The target was the pyrroline-5-carboxylate reductase catalytic N-terminal domain-containing protein from Flavobacteriaceae.

Target sequence: MMTPKTMAILGDTGKFSPAMLEILARLDLRLLFVSEDEALKKELKKELRDLKTIGEIDFTGCEREGCWEADIIVLYKPDANRSSHMERIKEVATQKIVLVISDEIGPQEIGGLKKLLPNSMVVQVAFSTQQKNIKVCSEDIKVKAEVKRLFEPSGIQIN

Starting minibinder sequence: MRREYSPKEIRRFLYRAENFIKNARFTIARSDDEEYNAELRRIVELLRRAIETGDQSLKEEELREFFDLLFGRR

Here is the predicted structure of the unmutated complex.
């Protein structure tokens, strides 16, 4: 059996919502956060340890290294001006699923990300804190099913 | 940075390298983006040089070159 899958999480704006951390804590994955912020790393370690996170929790300061190690790449609440970030990771993201988790981007922004990463499977994941569910937005049945399986251990309602 | 790699770390790197080579070949066959394809080929070549044939070990100098060129220094 191979080692558990690695999820690299890009999004160094700081704070994950408590609900998102609870989801991550239940995933049977190695969680690899991309951040150089030592205070953030310390806070995340403590919060995820307190949630008794199932998988390993690791950090790297380099986006390309994180994406190289990843089986799944997460863009958590990406800002609108991320072209240079995408250019840095596109080779190491080749043929990988890239999950975009944000309630603030629309079809134009997701389309732009797909153009920046044309050889990745870019998938929008919409998370509702109030309804405690996620929606996986993909026309690719195989990719949609794989992403749904990824989140099943969290116990969150998936549509 | 020099360090001894555990057998587990070597297996993880070889797993990543094999997957990247497979994914790059698949993509190059279907992509007409010549600059991107050339970069994928360059990465594949760096990986092949970093992997020591026959004993599943890593060539430290080539691995350092791979990390320096692909990921930059930290």
């Amino acid at each position: 059996m191979m080692t558990p899958k690695t999820m690299a999480i890009l999004g160094d704006t700081g704070k994950f919502s408590p609900a998102m951390l609870e989801i991550l804590a239940r995933l049977d994955l190695r969680l690899l956060f991309v951040s150089e912020d030592e205070a953030l790393k310390k806070e995340l370690k403590k919060e995820l340890r307190d949630l008794k996170t199932i998988g390993e929790i690791d950090f790297t300061g380099c986006e390309r290294e994180g994406c190289w190690e990843a089986d799944i790449i997460v863009l958590y609440k990406p800002d609108a001006n991320r072209s240079s970030h995408m250019e840095r990771i596109k080779e190491v993201a080749t043929q990988k699923i890239v999950l975009v988790i944000s309630d603030e981007i629309g079809p134009q922004e997701i389309g732009g990300l797909k153009k920046l990463l044309p050889n990745s499977m870019v998938v929008q994941v919409a998370f509702s804190t109030q309804q405690k569910n996620i929606k996986v937005c993909s026309e690719d049945i195989k990719v949609k099913a794989e992403v749904k399986r990824l989140f099943e251990p969290s116990g969150i309602q998936i549509n | 940075m020099r360090r001894e790699y555990s057998p587990k770390e070597i297996r993880r790197f070889l797993y990543r390298a094999e997957n990247f080579i497979k994914n790059a070949r698949f993509t190059i066959a279907r992509s007409d983006d010549e600059e991107y394809n050339a970069e994928l080929r360059r990465i594949v070549e760096l990986l092949r040089r970093a992997i020591e044939t026959g004993d599943q070990s890593l060539k430290e100098e080539e691995l350092r070159e791979f990390f320096d060129l692909l990921f930059g220094r930290r």

All structures and effects on binding described here were computed, and none was tested by experiment.

## Candidate 1: F66M

Computationally, the binder carrying F66M bound far less favorably than the starting design, which served as the current lead. F66, in the binder's third helix, had packed against target W68. With methionine, no reliable binding pose emerged, perhaps because a flexible chain supported this region less well than a rigid ring.

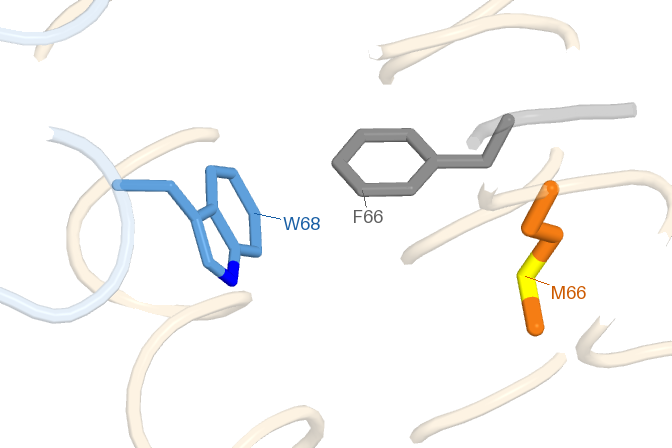
F66M beside target W68, with the old side chain in gray, the new one in orange and target residues in blue. Dashes in these pictures mark polar contacts in a single prediction; the description keeps to bonds found in a majority of the models.

## Candidate 2: N23Y

The N23Y variant was predicted to associate much less readily than the current lead. Tyrosine touched target Q95 from the first helix, as asparagine had, but binder F66 and L70 lost their packing against target W68 and V92, respectively. The bulky ring may have shifted how the binder sat.

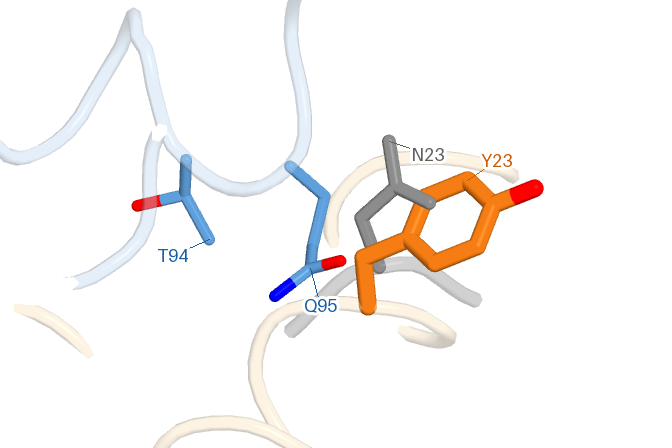
N23Y with target T94 and Q95.

## Candidate 3: K8E+F20L+N23S+L40M

With K8E+F20L+N23S+L40M, binding was expected to fall sharply relative to the current lead. Binder K8 had grazed target E56, while F20, N23 and L40 had rested against target W68, Q95 and E91, respectively. The variant had no dependable pose, and the four effects could not be separated.

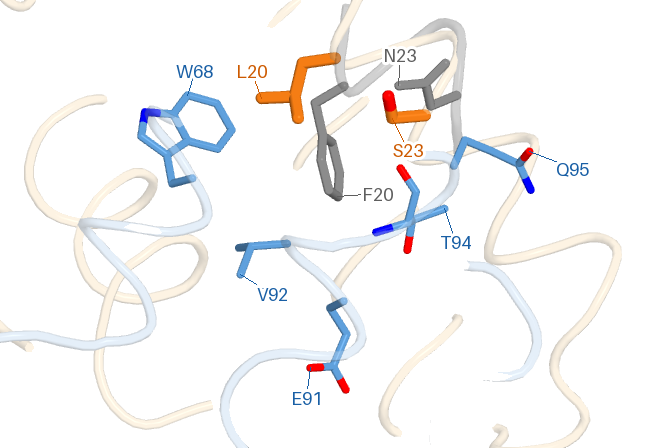
N23S and F20L overlaid on the earlier pose, near target W68, E91, V92, T94 and Q95.

## Candidate 4: R12K

Given R12K, the binder would likely bind far worse than the current lead. R12, in the first helix, lay near the like charge of target R30. Lysine kept that charge, yet no convincing pose formed. The contacts did not explain this, though arginine's longer reach or broader hydrogen bonding may have mattered.

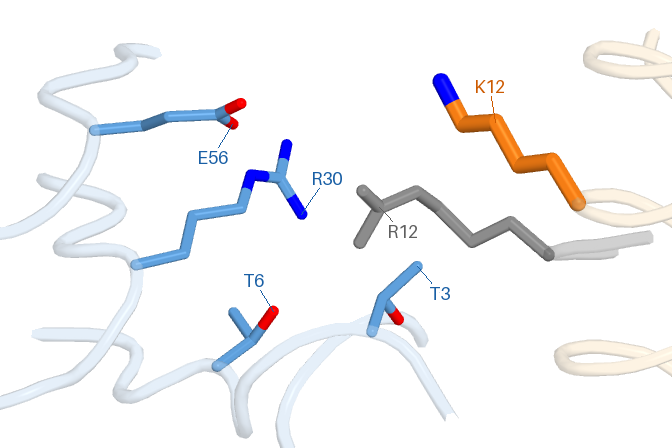
R12K overlaid on the earlier pose, near target T3, T6, R30 and E56.

## Candidate 5: K8L

In the model, the binder carrying K8L bound much less favorably than the current lead. Lysine had only brushed target E56, and leucine made no lasting contact. Binder F66, L70 and F71 also lost packing against target W68, V92 and C62, respectively. A peripheral positive charge may therefore have helped orient the binder.

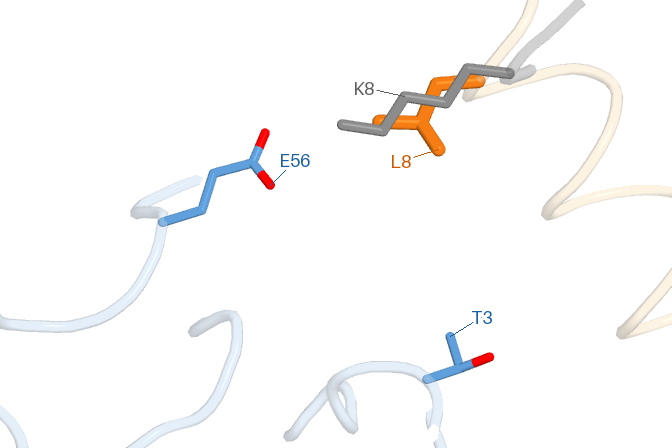
K8L with target T3 and E56.

## Candidate 6: R16L+N23S+E39Q+I43V

The R16L+N23S+E39Q+I43V variant was predicted to associate far less readily than the current lead, and its placement was uncertain. Binder R16 had hydrogen-bonded to target T6 and the E69 backbone, packed on W68 and E69, and formed a salt bridge with D71. Leucine could not supply those polar interactions. However, the other substitutions altered residues touching target Q95 and E91, so none could be blamed alone.

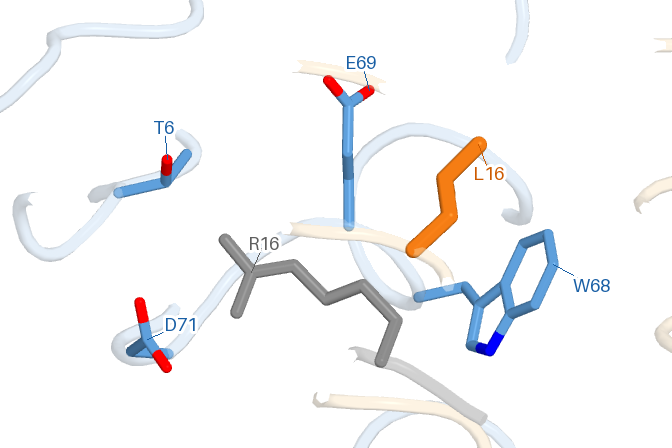
R16L with target T6, W68, E69 and D71.

## Candidate 7: F26L+T27D+Y36F+L70S

With F26L+T27D+Y36F+L70S, expected binding dropped far below that of the current lead, leaving no reliable pose. Binder F26 had packed on target Q95, and L70 on target V92. The hydroxyls of binder T27 and Y36 were also removed, from residues that had hydrogen-bonded to target Q95 and T94, respectively. Any of these changes could have contributed.

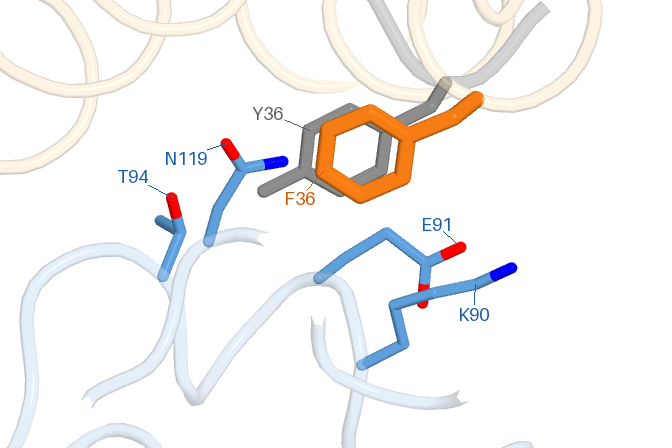
Y36F with target K90, E91, T94 and N119.

## Candidate 8: F71G

Given F71G, the binder would likely bind much worse than the current lead. F71, late in the third helix, had lain against target C62, R64, E65 and W68. The variant found no settled pose, plausibly because glycine removed that broad packing surface and loosened the helix.

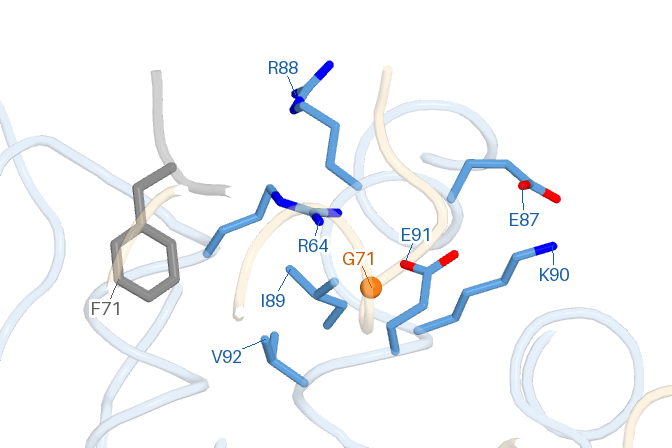
F71G overlaid on the earlier pose, near target R64 and the stretch from E87 to V92.

## Candidate 9: R12G+Y15H+F66L+R74W

Computationally, the binder carrying R12G+Y15H+F66L+R74W bound far less favorably than the current lead and could not be placed with confidence. Binder Y15 had only skimmed target M2 and D71, and R74 had no stable partner. Positions 12 and 66 had already proved sensitive, making them plausible but unproven causes.

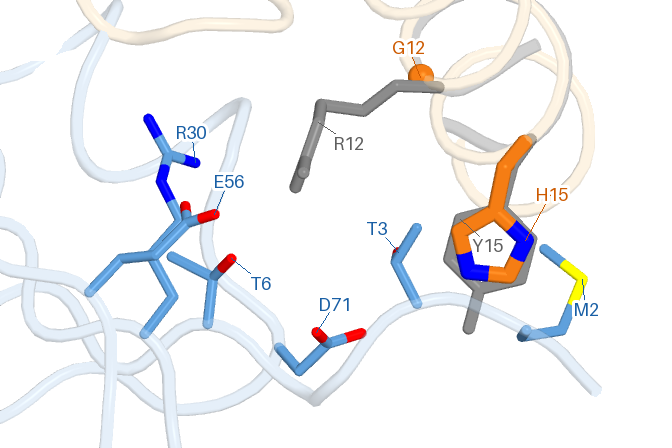
Y15H and R12G overlaid on the earlier pose, near target M2, T3, T6, R30, E56 and D71.

## Candidate 10: F13Y

The F13Y variant was predicted to associate much less readily than the current lead. F13, in the first helix, had packed on target W68. Tyrosine kept this contact and added packing on E65 and E69, a hydrogen bond to E65 and a backbone hydrogen bond to W68. Binder R3 also gained a salt bridge to target E65, while binder F66, L70 and F71 each lost packing. Richer local contacts did not guarantee a better design.

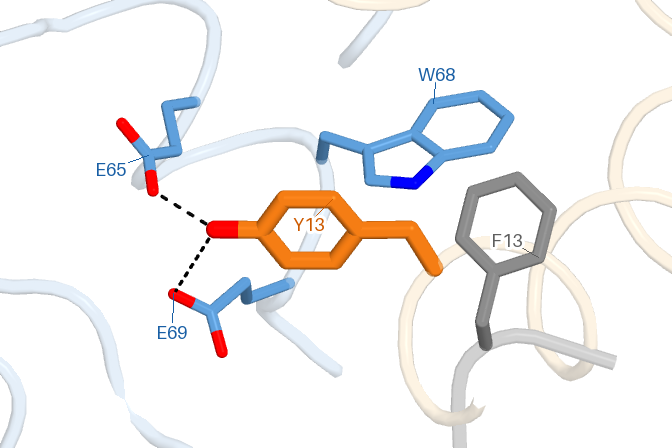
F13Y with target E65, W68 and E69.

## Candidate 11: R2K+F13H+R16A+F26Y

With R2K+F13H+R16A+F26Y, binding was expected to increase relative to the current lead, and this variant took its place. Binder H13 hydrogen-bonded to target E65, made a backbone hydrogen bond to W68, and packed on both and on E69. A16 gave up arginine's polar contacts but still touched target W68, now joined by binder A17. Binder Y26 kept the packing on target Q95, and K2, like R2, had no steady partner.

Binder R3 and R12 gained salt bridges to target E65 and D58, respectively, while binder Y36, F66 and L70 lost some packing. Alanine may have let the first helix settle closer. Since H13 made the same contacts as Y13 had, those contacts alone did not explain the gain, and the credit belonged to the set.

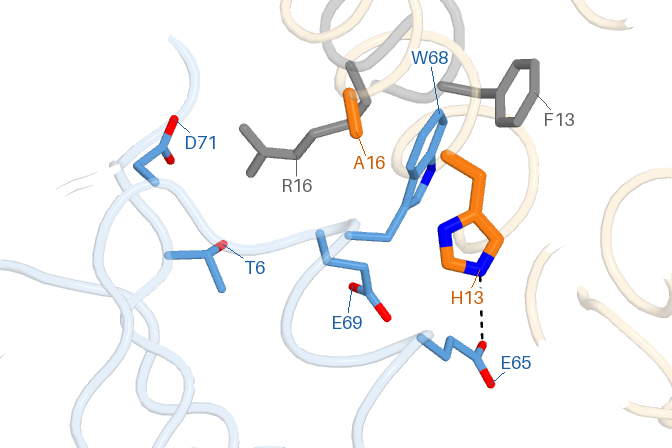
R16A and F13H with target T6, E65, W68, E69 and D71.

## Candidate 12: R3V+A16E+F20M+F71L

Given R3V+A16E+F20M+F71L, the binder would likely bind far worse than the current lead, and no trustworthy pose appeared. Valine could not keep binder R3's salt bridge to target E65. The other substitutions all bordered target W68, introducing an acid and removing two aromatic rings. Their individual costs remained unknown.

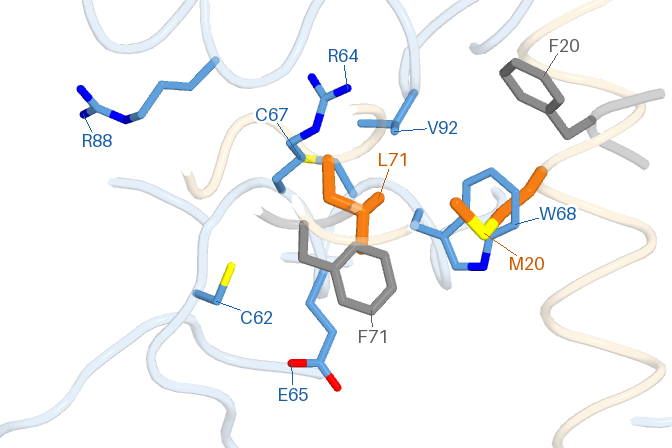
F71L and F20M overlaid on the earlier pose, near target C62, R64, E65, C67, W68, R88 and V92.

## Candidate 13: A16L+F20M+L47V+F71L

In the model, the binder carrying A16L+F20M+L47V+F71L bound much less favorably than the current lead, with no well-defined pose. All four original residues had touched target W68. The replacements were all hydrophobic, suggesting that shape mattered here as well as nonpolar character.

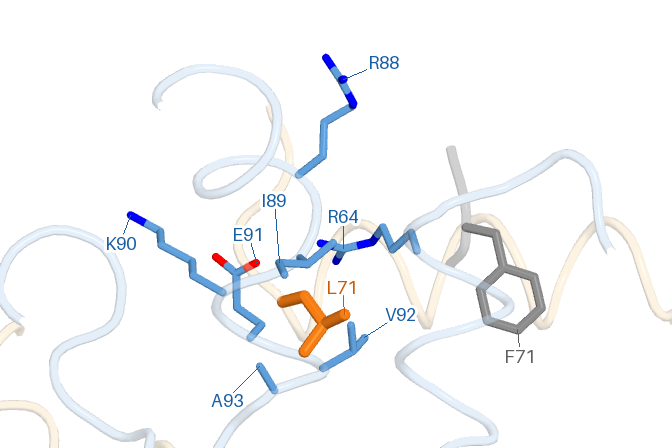
F71L overlaid on the earlier pose, near target R64 and the stretch from R88 to A93.

## Candidate 14: N23D

The N23D variant was predicted to associate about as readily as the current lead and was not carried forward. Binder N23 had hydrogen-bonded to the target T94 backbone and packed on T94 and Q95, whereas aspartate kept only the Q95 contact. Together with N23Y, this suggested that compact size mattered more than the hydrogen bond.

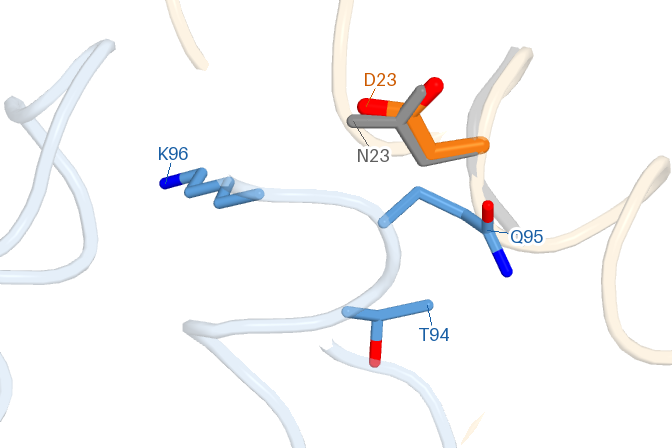
N23D with target T94, Q95 and K96.

## Candidate 15: L47A

With L47A, binding was expected to rise above that of the current lead, and the substitution was kept. Leucine, in the second helix, had packed on target W68, which alanine scarcely reached. Binder I43 now met W68 and binder L40 met target T94, although binder F67 and N23 lost packing on those same residues. Binder R42 also approached the like charge of target R64. The smaller side chain may have let the helix seat better.

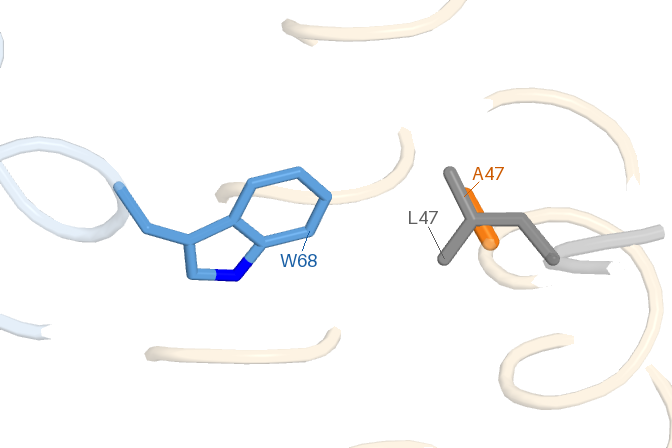
L47A with target W68.

## Candidate 16: R12E

Given R12E, the binder would likely bind far worse than the current lead. Binder R12 had packed on target R30 and formed salt bridges with E56 and D58. Glutamate yielded no reliable pose, probably because repulsion from those acids outweighed any attraction to R30.

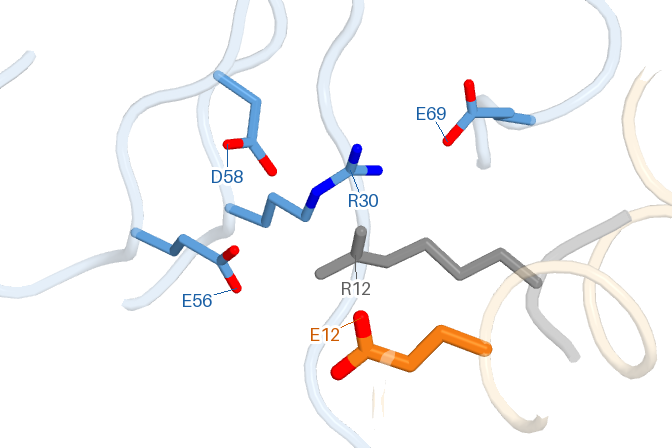
R12E overlaid on the earlier pose, near target R30, E56, D58 and E69.

## Candidate 17: N23Y+E39D+A47Q+F71R

Computationally, the binder carrying N23Y+E39D+A47Q+F71R bound far less favorably than the current lead, and its pose was unresolved. The set repeated a costly tyrosine, shortened the acid facing target E91, enlarged position 47 and removed the ring lying on target E65 and W68. Several liabilities may have combined.

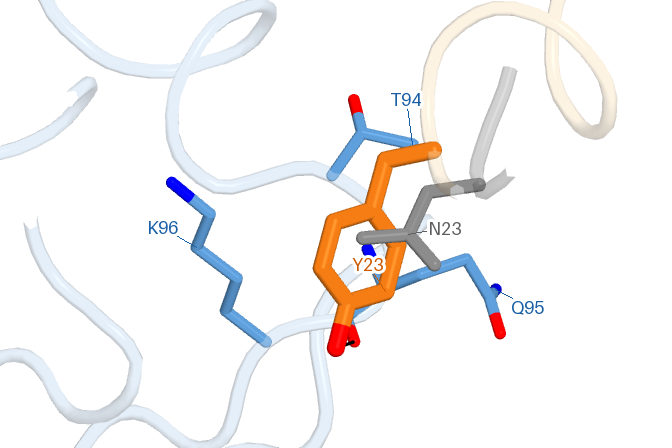
N23Y with target T94, Q95 and K96.

## Candidate 18: R12W

The R12W variant was predicted to associate less readily than the current lead. Tryptophan packed on target T3, P4, R30 and E69 but gave up arginine's salt bridges. Binder H13 moved its hydrogen bond from target E65 to E69, and binder R73 lost its bridge to E65. New links from binder Y5 to target E65 and binder K8 to target D58 apparently compensated only in part. Tryptophan at least kept a defined pose, hinting that a large, flat group helped here.

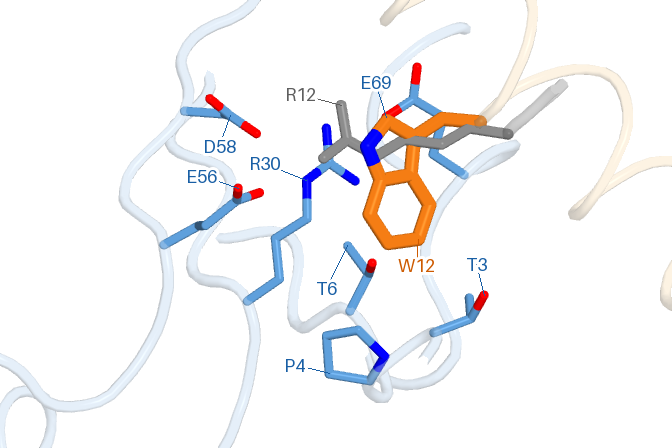
R12W with target T3, P4, T6, R30, E56, D58 and E69.

## Candidate 19: A17Y+F20W+Y26L+E39G

With A17Y+F20W+Y26L+E39G, binding was expected to fall steeply relative to the current lead, and no credible pose formed. Binder A17 and F20 had both touched target W68, so larger rings may have crowded it. Removing the ring beside target Q95 and the side chain against target E91 could also have hurt.

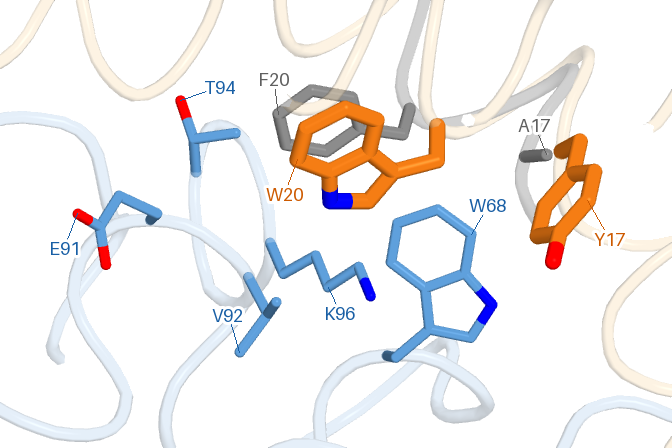
F20W and A17Y overlaid on the earlier pose, near target W68, E91, V92, T94 and K96.

## What the predictions favored

The best design came from candidate 15 and carried R2K+F13H+R16A+F26Y+L47A. It had a confidently modeled interface and was predicted to bind far better than the starting design.

Final sequence: MKREYSPKEIRRHLYAAENFIKNARYTIARSDDEEYNAELRRIVELARRAIETGDQSLKEEELREFFDLLFGRR

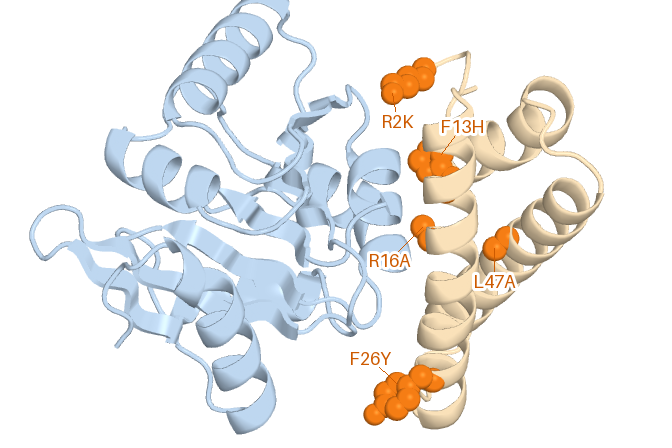
The final complex, with the target in pale blue, the binder in pale orange and side chains changed from the start as orange spheres.

The predictions favored a close fit around target W68, provided by binder H13, F20, I43, L70 and F71, with small alanines at 16, 17 and 47. Only the alanine at 47 was tested alone. On the target's acidic side, they favored binder R12 facing E56 and D58, K8 facing E56, and H13 and R73 facing E65. Against target T94 and Q95, the best design used a compact polar residue at 23, an aromatic ring at 26, hydrogen bonds from T27 and Y36, and packing from L40.

The changes to avoid, by these predictions, were replacing R12 even with lysine, removing the charge at 8, putting tyrosine at 23, and stripping the ring from 71. In the starting design, tyrosine at 13 and methionine at 66 were also disfavored. Combinations that added bulk beside target W68 fared poorly, suggesting that fit mattered more than side-chain size.